Researcher: The binder, a nanobody, covers a patch of inorganic diphosphatase from a Myxococcales bacterium where acidic side chains lie beside aromatic and aliphatic ones.

The target sequence is MPDAPLPPHATVRIEVPRGSFIKRGADGSVDFLSPVPCPFHYGSVVGVAGQDGDPQDAVVLGRGGAAGSVHQLPVRACLRFVDEGLPDDKWICSDAPLRTIDQRALIAFFRFYGLVKRVNDRLRGKRGETGYRGFTRTR

The starting nanobody is QVQLVESGGGLVQPGRSLRLSCAASGYTRSMRYVAWYRQAPGKQRELVASINSLDFLAYADSVKGRFTISRDNGKNTVYLQMNSLKPEDTAVYYCNVGRYAYWGQGTQVTVSS

The predicted pose of the binder on its target:
Amino acid sequence: MPDAPLPPHATVRIEVPRGSFIKRGADGSVDFLSPVPCPFHYGSVVGVAGQDGDPQDAVVLGRGGAAGSVHQLPVRACLRFVDEGLPDDKWICSDAPLRTIDQRALIAFFRFYGLVKRVNDRLRGKRGETGYRGFTRTR
Amino acid sequence: QVQLVESGGGLVQPGRSLRLSCAASGYTRSMRYVAWYRQAPGKQRELVASINSLDFLAYADSVKGRFTISRDNGKNTVYLQMNSLKPEDTAVYYCNVGRYAYWGQGTQVTVSS
Repeated sequence: MPDAPLPPHATVRIEVPRGSFIKRGADGSVDFLSPVPCPFHYGSVVGVAGQDGDPQDAVVLGRGGAAGSVHQLPVRACLRFVDEGLPDDKWICSDAPLRTIDQRALIAFFRFYGLVKRVNDRLRGKRGETGYRGFTRTR
Repeated sequence: QVQLVESGGGLVQPGRSLRLSCAASGYTRSMRYVAWYRQAPGKQRELVASINSLDFLAYADSVKGRFTISRDNGKNTVYLQMNSLKPEDTAVYYCNVGRYAYWGQGTQVTVSS
């Protein structure tokens, strides 16, 4: 079901600055992304619940800031993602207009992330829909 | 209904270790966002460690290198390994799942000589 239109701007708190590393094995699982730094800033939208009841997730492109920093940014797109059958969409926020290469990189990353998560889930005996589902620009 | 129960707290001497556990019941999906917060008397609750929905880890500066957050979604359990404990780590530690959605009742950690 399509949600309400994306707002033109969002207040985003950065939780993971671009270049941060994922720690391997901390949760009792094999974290195959451990040697790869996060290629974008990642965080959540202040005051907005996501489709799954958690705070709305957001990707910040461009300079961003340190962990804990808060930025008011245009919302450029929504990357649709499903995790274990539940919507887990990501708002793409950026001061600059979204470039085609940015869109391609985000799609590639989340397709890869979804693949790895499906593999890890199957190794643990879990089955469910997980992965990239689409990319919708707000312009 | 979702319930979170923390365990593993106690009184320990500085330099020692504790392992906190948080068992989630009634939570029927993988825990995507998990965190530990702590609250010392007279202070606001602060983030200690978290694993976000993309499995990135974050730690408060005061605990980096000493504390390790982990989770076991097969057991619906979140852990906090606390090494090299200091008196300033004294607080009630709270387990959080779903960022702000579900909280445990807290477990007291007291570090005193």

What holds them together?

Modeller: Every structure and binding verdict here comes from computation, not measurement. Numbering runs sequentially along each chain, without an antibody scheme. Binder Arg32 in CDR1 forms salt bridges with target Asp52, Asp54 and Asp88, and Arg99 in CDR3 with target Glu15 and Asp57. CDR2 covers the hydrophobic part.

Researcher: With that as the baseline, what about Ser30→Lys/Leu54→Val/Leu57→Asp?

Modeller: Predicted affinity is lower. In the baseline, Ser30 hydrogen-bonds to target Glu84 and Lys126, Leu54 lies against target Phe40, Tyr42, Phe110 and Tyr113, and Leu57 against target Lys23. The candidate has no reliable placement, so its contacts cannot be compared.

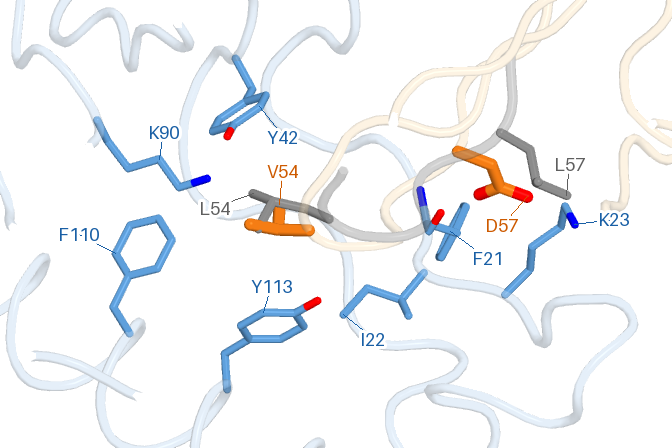
Leu54→Val and Leu57→Asp near target Lys23, Tyr42 and Phe110, with old side chains gray, new ones orange and target residues blue. Dashes in these pictures mark polar contacts in a single prediction; the text counts only contacts that most of the models share.

Researcher: And Leu54→Val/Phe56→Tyr, both in CDR2?

Modeller: This underperforms in silico. Phe56 rests against target Val16, Ile22 and Cys38. The pair shortens one hydrophobic side chain and adds a hydroxyl to another, but the uncertain structure implicates neither individually.

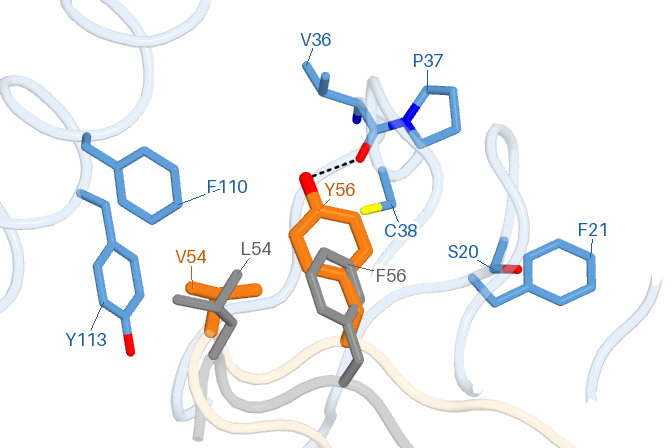
Phe56→Tyr and Leu54→Val near target Phe21, Cys38 and Phe110.

Researcher: How does Leu54→Val/Ala58→Val/Ala101→Arg fare?

Modeller: It is predicted to boost binding and becomes the baseline. Val54 loses target Phe40 but keeps the other aromatic neighbors. Ala58 only grazed target Glu15, whereas Val58 meets target Val16. In CDR3, Ala101 had no steady partner; Arg101 lies along target Gly53 to Pro55, hydrogen-bonds to the Gly53 backbone and pairs with Asp54, which binder Arg32 releases. A positive charge plausibly suits this acidic loop, though the three replacements share the credit.

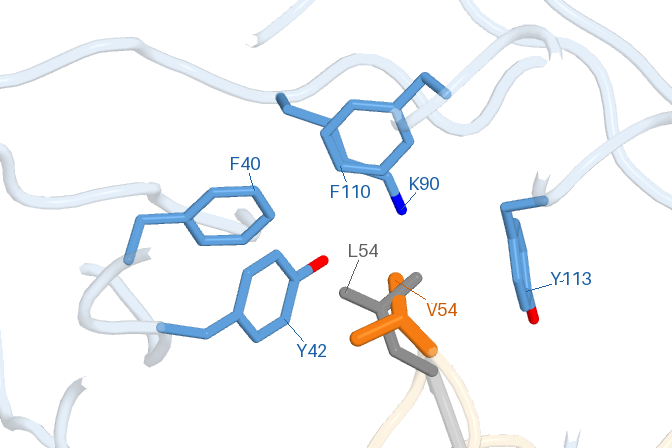
Leu54→Val among target Phe40, Tyr42, Phe110 and Tyr113.

Researcher: What about Ser53→Tyr/Gly98→Ile/Tyr100→Asp?

Modeller: The predicted effect is strongly negative, with no dependable pose. Ser53 in CDR2 hydrogen-bonds to target Tyr42 and Asp57, Gly98 skims target Asp54 and Pro55, and Tyr100 hydrogen-bonds to target Arg13. Bulk at the two small positions may crowd the interface.

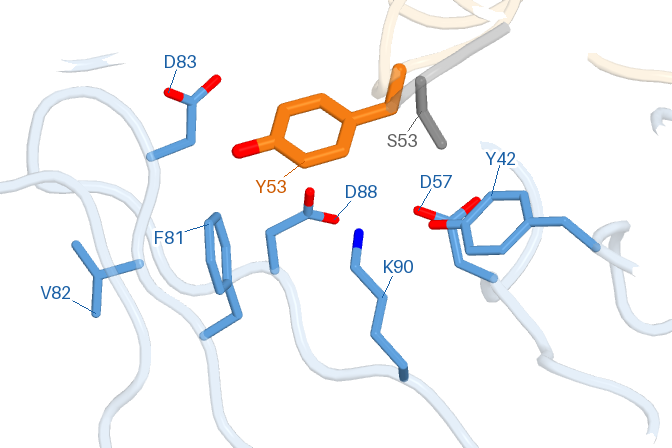
Ser53→Tyr near target Tyr42, Asp57 and Lys90.

Researcher: And Arg29→Asn/Arg101→Leu?

Modeller: That is computed to be unfavorable. Arg29 in CDR1 touches target Leu86 and pairs with target Asp52, while Arg101 pairs with target Asp54. The new arrangement is unresolved, but neutral side chains cannot supply either salt bridge.

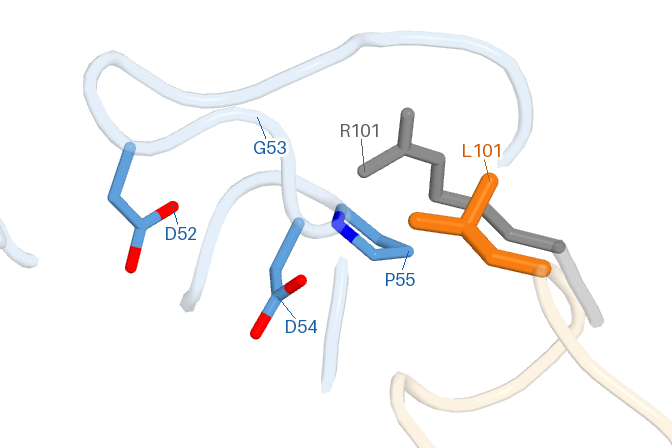
Arg101→Leu beside target Gly53, Asp54 and Pro55.

Researcher: What does Ser53→Thr/Arg99→Thr/Tyr100→Val do?

Modeller: It is predicted to diminish binding, and its placement is uncertain. Thr53 retains a hydroxyl, but Val100 lacks one to offer target Arg13. Thr99 has neither the reach nor the charge with which Arg99 bridges target Glu15 and Asp57, a possible cause.

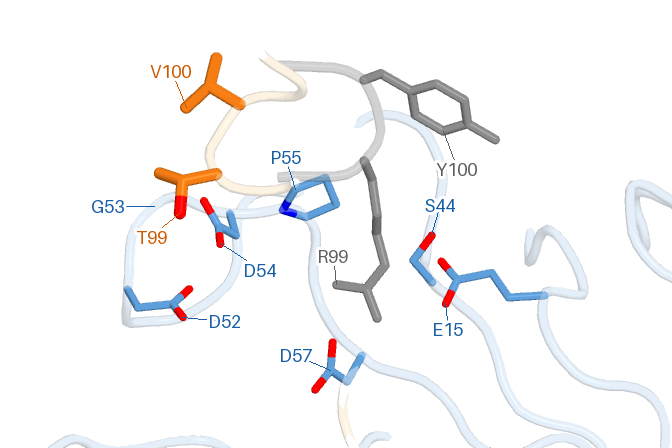
Arg99→Thr and Tyr100→Val, laid onto the earlier pose, near target Glu15, Pro55 and Asp57.

Researcher: How about Arg32→Gln/Phe56→His/Tyr59→Val?

Modeller: Predicted affinity is much lower. Arg32 now pairs with target Asp52, Asp57 and Asp88, and glutamine removes that charge. Histidine puts a polar ring in the hydrophobic site of Phe56, while Tyr59 has no steady contact to lose. Either of the first two could matter, but no trustworthy pose emerges.

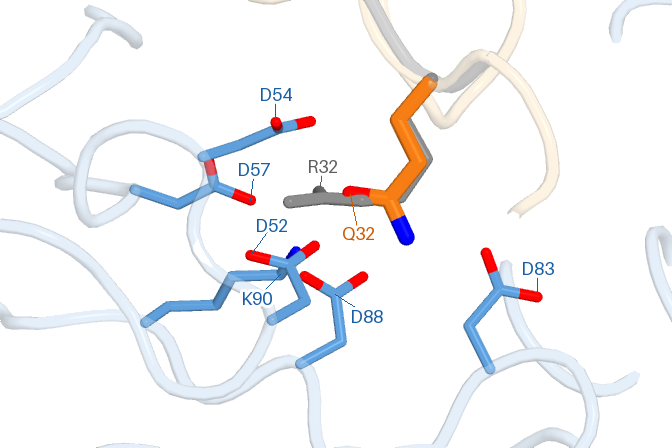
Arg32→Gln, laid onto the earlier pose, near target Asp52, Asp57 and Asp88.

Researcher: And Arg29→Leu/Phe56→Arg/Gly98→Arg?

Modeller: This underperforms badly in silico, without a settled structure. Leu29 cannot pair with target Asp52, Arg56 brings charge toward target Val16, Ile22 and Phe109, and Arg98 may not fit where glycine sat. Extra positive charge apparently does not help just anywhere.

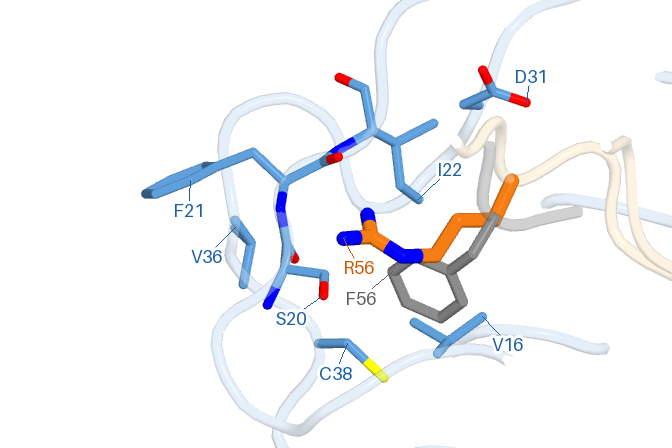
Phe56→Arg, laid onto the earlier pose, near target Val16, Phe21 and Ile22.

Researcher: What happens with Ser30→Lys/Leu57→Asp/Tyr100→Glu?

Modeller: The predicted effect is positive, and all three carry forward. Lys30 trades serine's hydrogen bond to target Glu84 for salt bridges with target Asp83 and Glu84, despite the like charge of target Lys117 nearby. Binder Asp57 still touches target Lys23 but loses Arg24, and Glu100 gives up target Arg13. Elsewhere, binder Asn52 gains a hydrogen bond to target Glu15, and binder Asp55 a salt bridge with target Lys117. Better charge pairing may explain the gain. Lys30 and Asp57 also appeared in the first candidate, so their surroundings seem to matter.

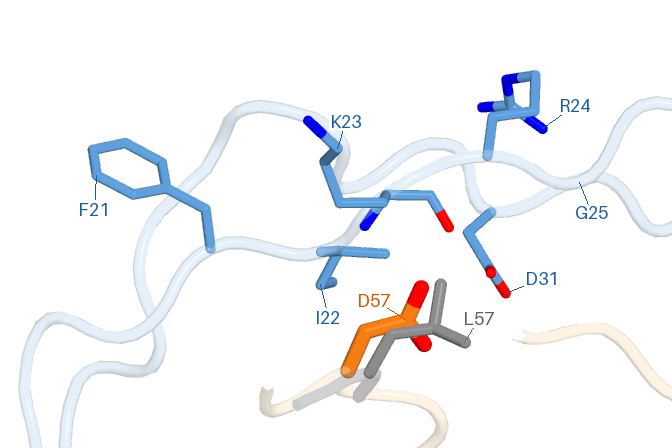
Leu57→Asp near target Ile22, Lys23 and Arg24.

Researcher: What about Arg29→Ile/Asp55→Glu/Phe56→Asn?

Modeller: It is computed to be highly unfavorable, with the geometry left in doubt. Arg29 touches target Asp52, and Asp55 engages target Tyr113 and Lys117, bonds that a longer glutamate might misalign. Asparagine probably cannot fill the space Phe56 occupies among target Val16, Phe21, Ile22 and Phe109.

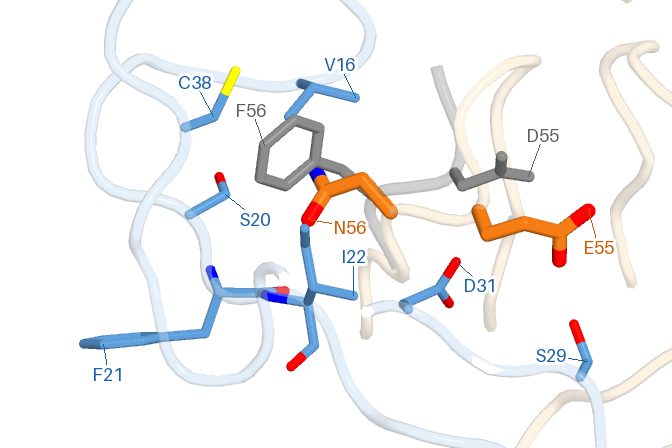
Phe56→Asn and Asp55→Glu, laid onto the earlier pose, near target Val16, Phe21 and Ile22.

Researcher: And Arg29→Leu/Asn52→Gln/Gly98→Glu?

Modeller: Predicted affinity is far lower, and no convincing pose results. Asn52 fits against target Val16 and Tyr42 while bonding to Glu15, so glutamine may be too long. Glu98 would put an acid near target Asp54, while Leu29 removes a positive charge beside target Asp52.

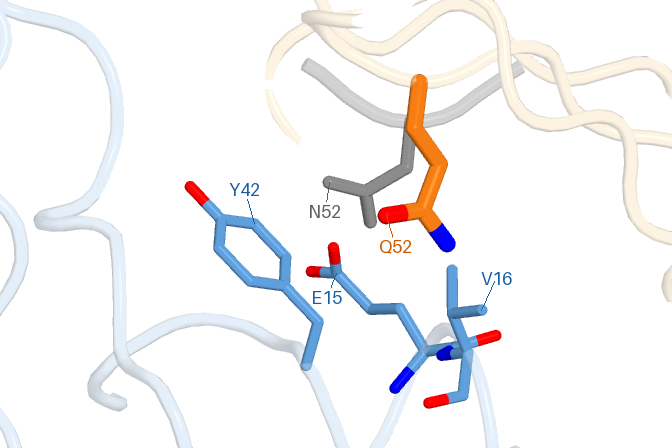
Asn52→Gln, laid onto the earlier pose, near target Glu15, Val16 and Tyr42.

Researcher: How does Val54→Tyr/Arg101→Tyr do?

Modeller: It is predicted to diminish binding sharply. Val54 nestles against target Tyr42 and Phe110, where a ring may be too large, and Tyr101 cannot keep the salt bridge to target Asp54. The model is too uncertain to separate these explanations.

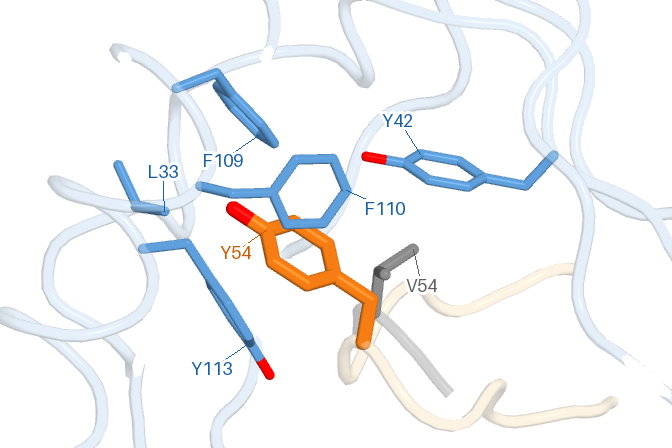
Val54→Tyr near target Tyr42, Phe110 and Tyr113.

Researcher: And Asn52→Lys/Asp55→Gly/Arg99→Ser?

Modeller: The predicted effect is heavily negative, with no clear docking position. Gly55 drops the side chain that engages target Tyr113 and Lys117, and Ser99 cannot form salt bridges with target Glu15 and Asp57. Lys52 might pair with Glu15 in principle, but apparently does not compensate.

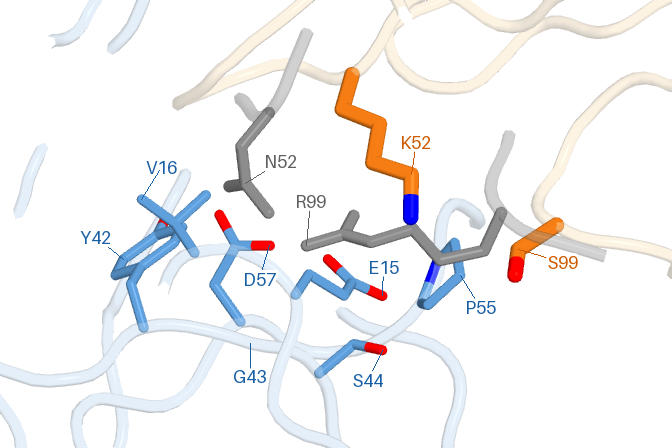
Arg99→Ser and Asn52→Lys near target Glu15, Tyr42 and Asp57.

Researcher: What about Tyr33→Asn/Phe56→Leu?

Modeller: This underperforms by a wide margin in silico and cannot be placed reliably. Tyr33 in CDR1 only brushes target Glu15, though it could support the binder's own loops. Leucine keeps position 56 hydrophobic, so that site may need a ring's size and shape too.

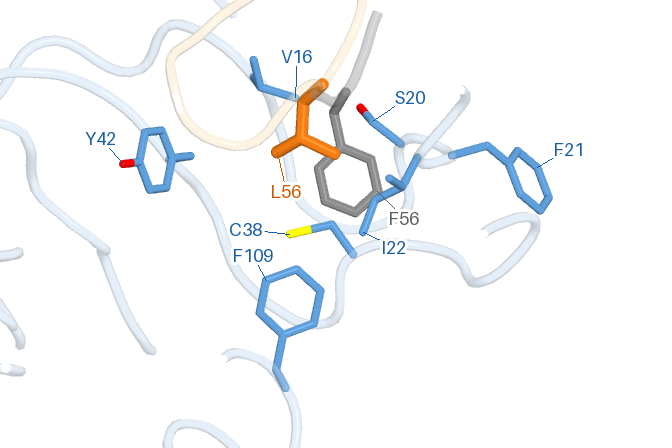
Phe56→Leu near target Val16, Ile22 and Phe109.

Researcher: And Asp57→Thr/Val58→Leu?

Modeller: Predicted affinity is essentially unchanged, so the baseline stays. Thr57 has less contact with target Lys23, and Leu58 meets target Ala67 in place of Val16. Binder Val54 regains target Tyr113, while Asn52 loses its bond to target Glu15. These shifts may roughly cancel.

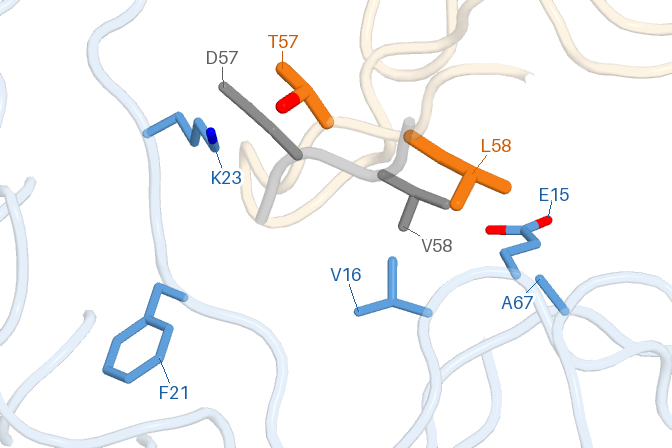
Asp57→Thr and Val58→Leu near target Val16, Lys23 and Ala67.

Researcher: What does Ser53→Thr/Arg101→Lys give?

Modeller: It outperforms the baseline in silico and replaces it. Thr53 keeps serine's hydrogen bonds to target Tyr42 and Asp57 and adds close contact with the latter, perhaps through its methyl group. Lys101 preserves the bonds to target Gly53 and Asp54 but loses Pro55. Framework Thr68 and Ser70 also gain contacts with target Gly25 and Asp27, so the cause is not isolated. The earlier candidate containing Thr53 differed, among other things, in lacking Arg99.

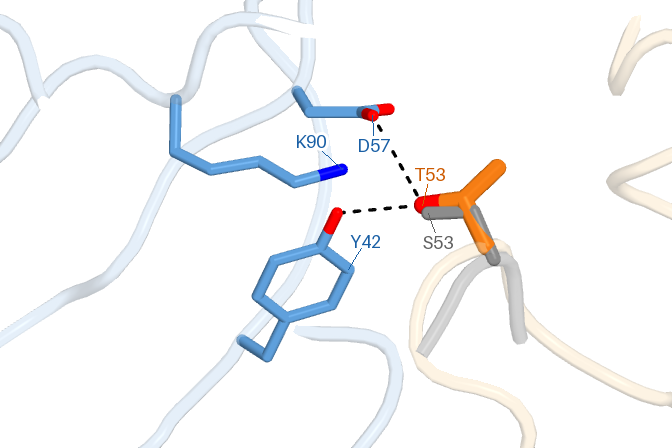
Ser53→Thr beside target Tyr42, Asp57 and Lys90.

Researcher: How about Tyr27→Ser/Asp57→Tyr/Arg99→Gly?

Modeller: This is computed to be very unfavorable, and the pose is indeterminate. Tyr27 in CDR1 has only a glancing contact with target Asp54, and binder Asp57 adjoins target Ile22. Gly99 removes the salt bridges to target Glu15 and Asp57, the likeliest cost, since every candidate without Arg99 has fallen back.

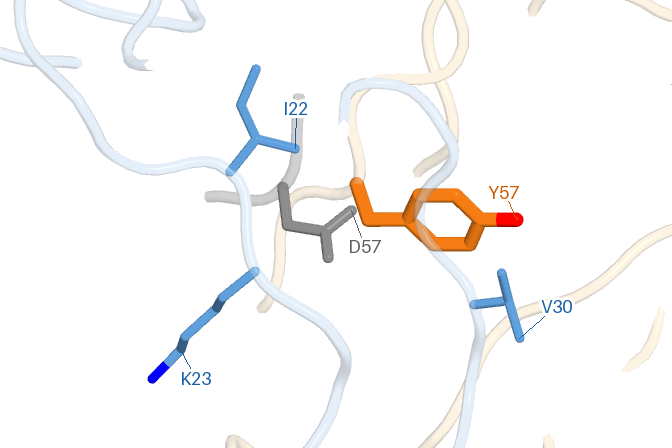
Asp57→Tyr near target Ile22, Lys23 and Val30.

Researcher: And Phe56→Tyr/Lys101→Arg?

Modeller: Predicted affinity is much higher, and this becomes the baseline. Tyr56 keeps phenylalanine's contacts with target Val16, Ile22, Pro37 and Cys38, exchanges Phe109 for Ser20, Phe21 and Leu33, and hydrogen-bonds to the Val36 backbone. Its hydroxyl plausibly satisfies a polar group bordering the hydrophobic site. Arg101 recovers target Pro55, and binder Arg29 and Arg32 regain salt bridges with target Asp52 and Asp57, respectively. Neither replacement is isolated, and Tyr56 featured in an earlier setback, so any benefit probably depends on the surrounding sequence.

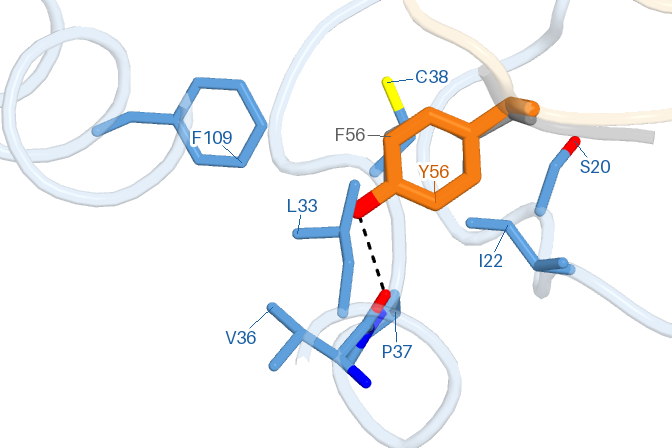
Phe56→Tyr among target Ser20, Ile22, Leu33, Val36 and Cys38.

Researcher: Which design is best overall?

Modeller: That last candidate, with predicted affinity far above the start and a confidently modelled interface. It carries Ser30→Lys/Ser53→Thr/Leu54→Val/Phe56→Tyr/Leu57→Asp/Ala58→Val/Tyr100→Glu/Ala101→Arg.

Its sequence is QVQLVESGGGLVQPGRSLRLSCAASGYTRKMRYVAWYRQAPGKQRELVASINTVDYDVYADSVKGRFTISRDNGKNTVYLQMNSLKPEDTAVYYCNVGRERYWGQGTQVTVSS

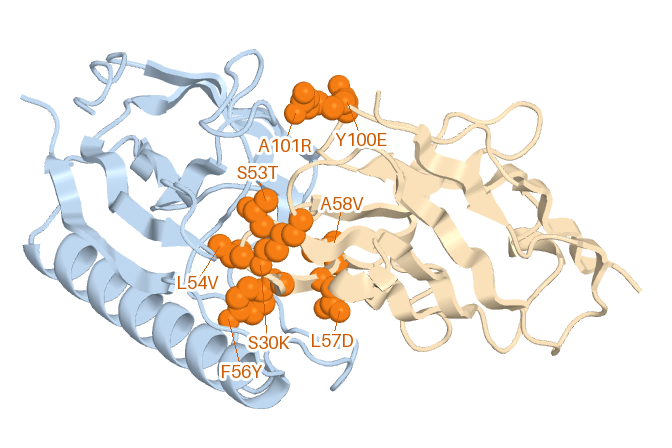
The whole final complex, target pale blue and binder pale orange, with side chains that differ from the start as orange spheres.

Researcher: What does this target want from a binder?

Modeller: The predictions favor positive side chains facing its acids: binder Arg29 and Arg32 toward target Asp52, Lys30 toward target Asp83 and Glu84, Arg99 toward target Glu15 and Asp57, and arginine or lysine at binder 101 toward target Asp54.

In CDR2 they favor an aromatic ring at 56, with tyrosine adding a backbone hydrogen bond in the final design. Beside it belong a compact aliphatic residue at 54, a small hydroxyl-bearing residue at 53 and asparagine at 52. Binder Asp55 pairs with target Arg24 and Lys117, and binder Asp57 with Arg24, although positions 57 and 58 show some tolerance.

The predictions argue against neutralizing those positive charges, placing bulky rings at 53 or 54, enlarging Gly98, or putting anything tried other than phenylalanine or tyrosine at 56. Because replacements always came in groups, these preferences are inferences from combinations.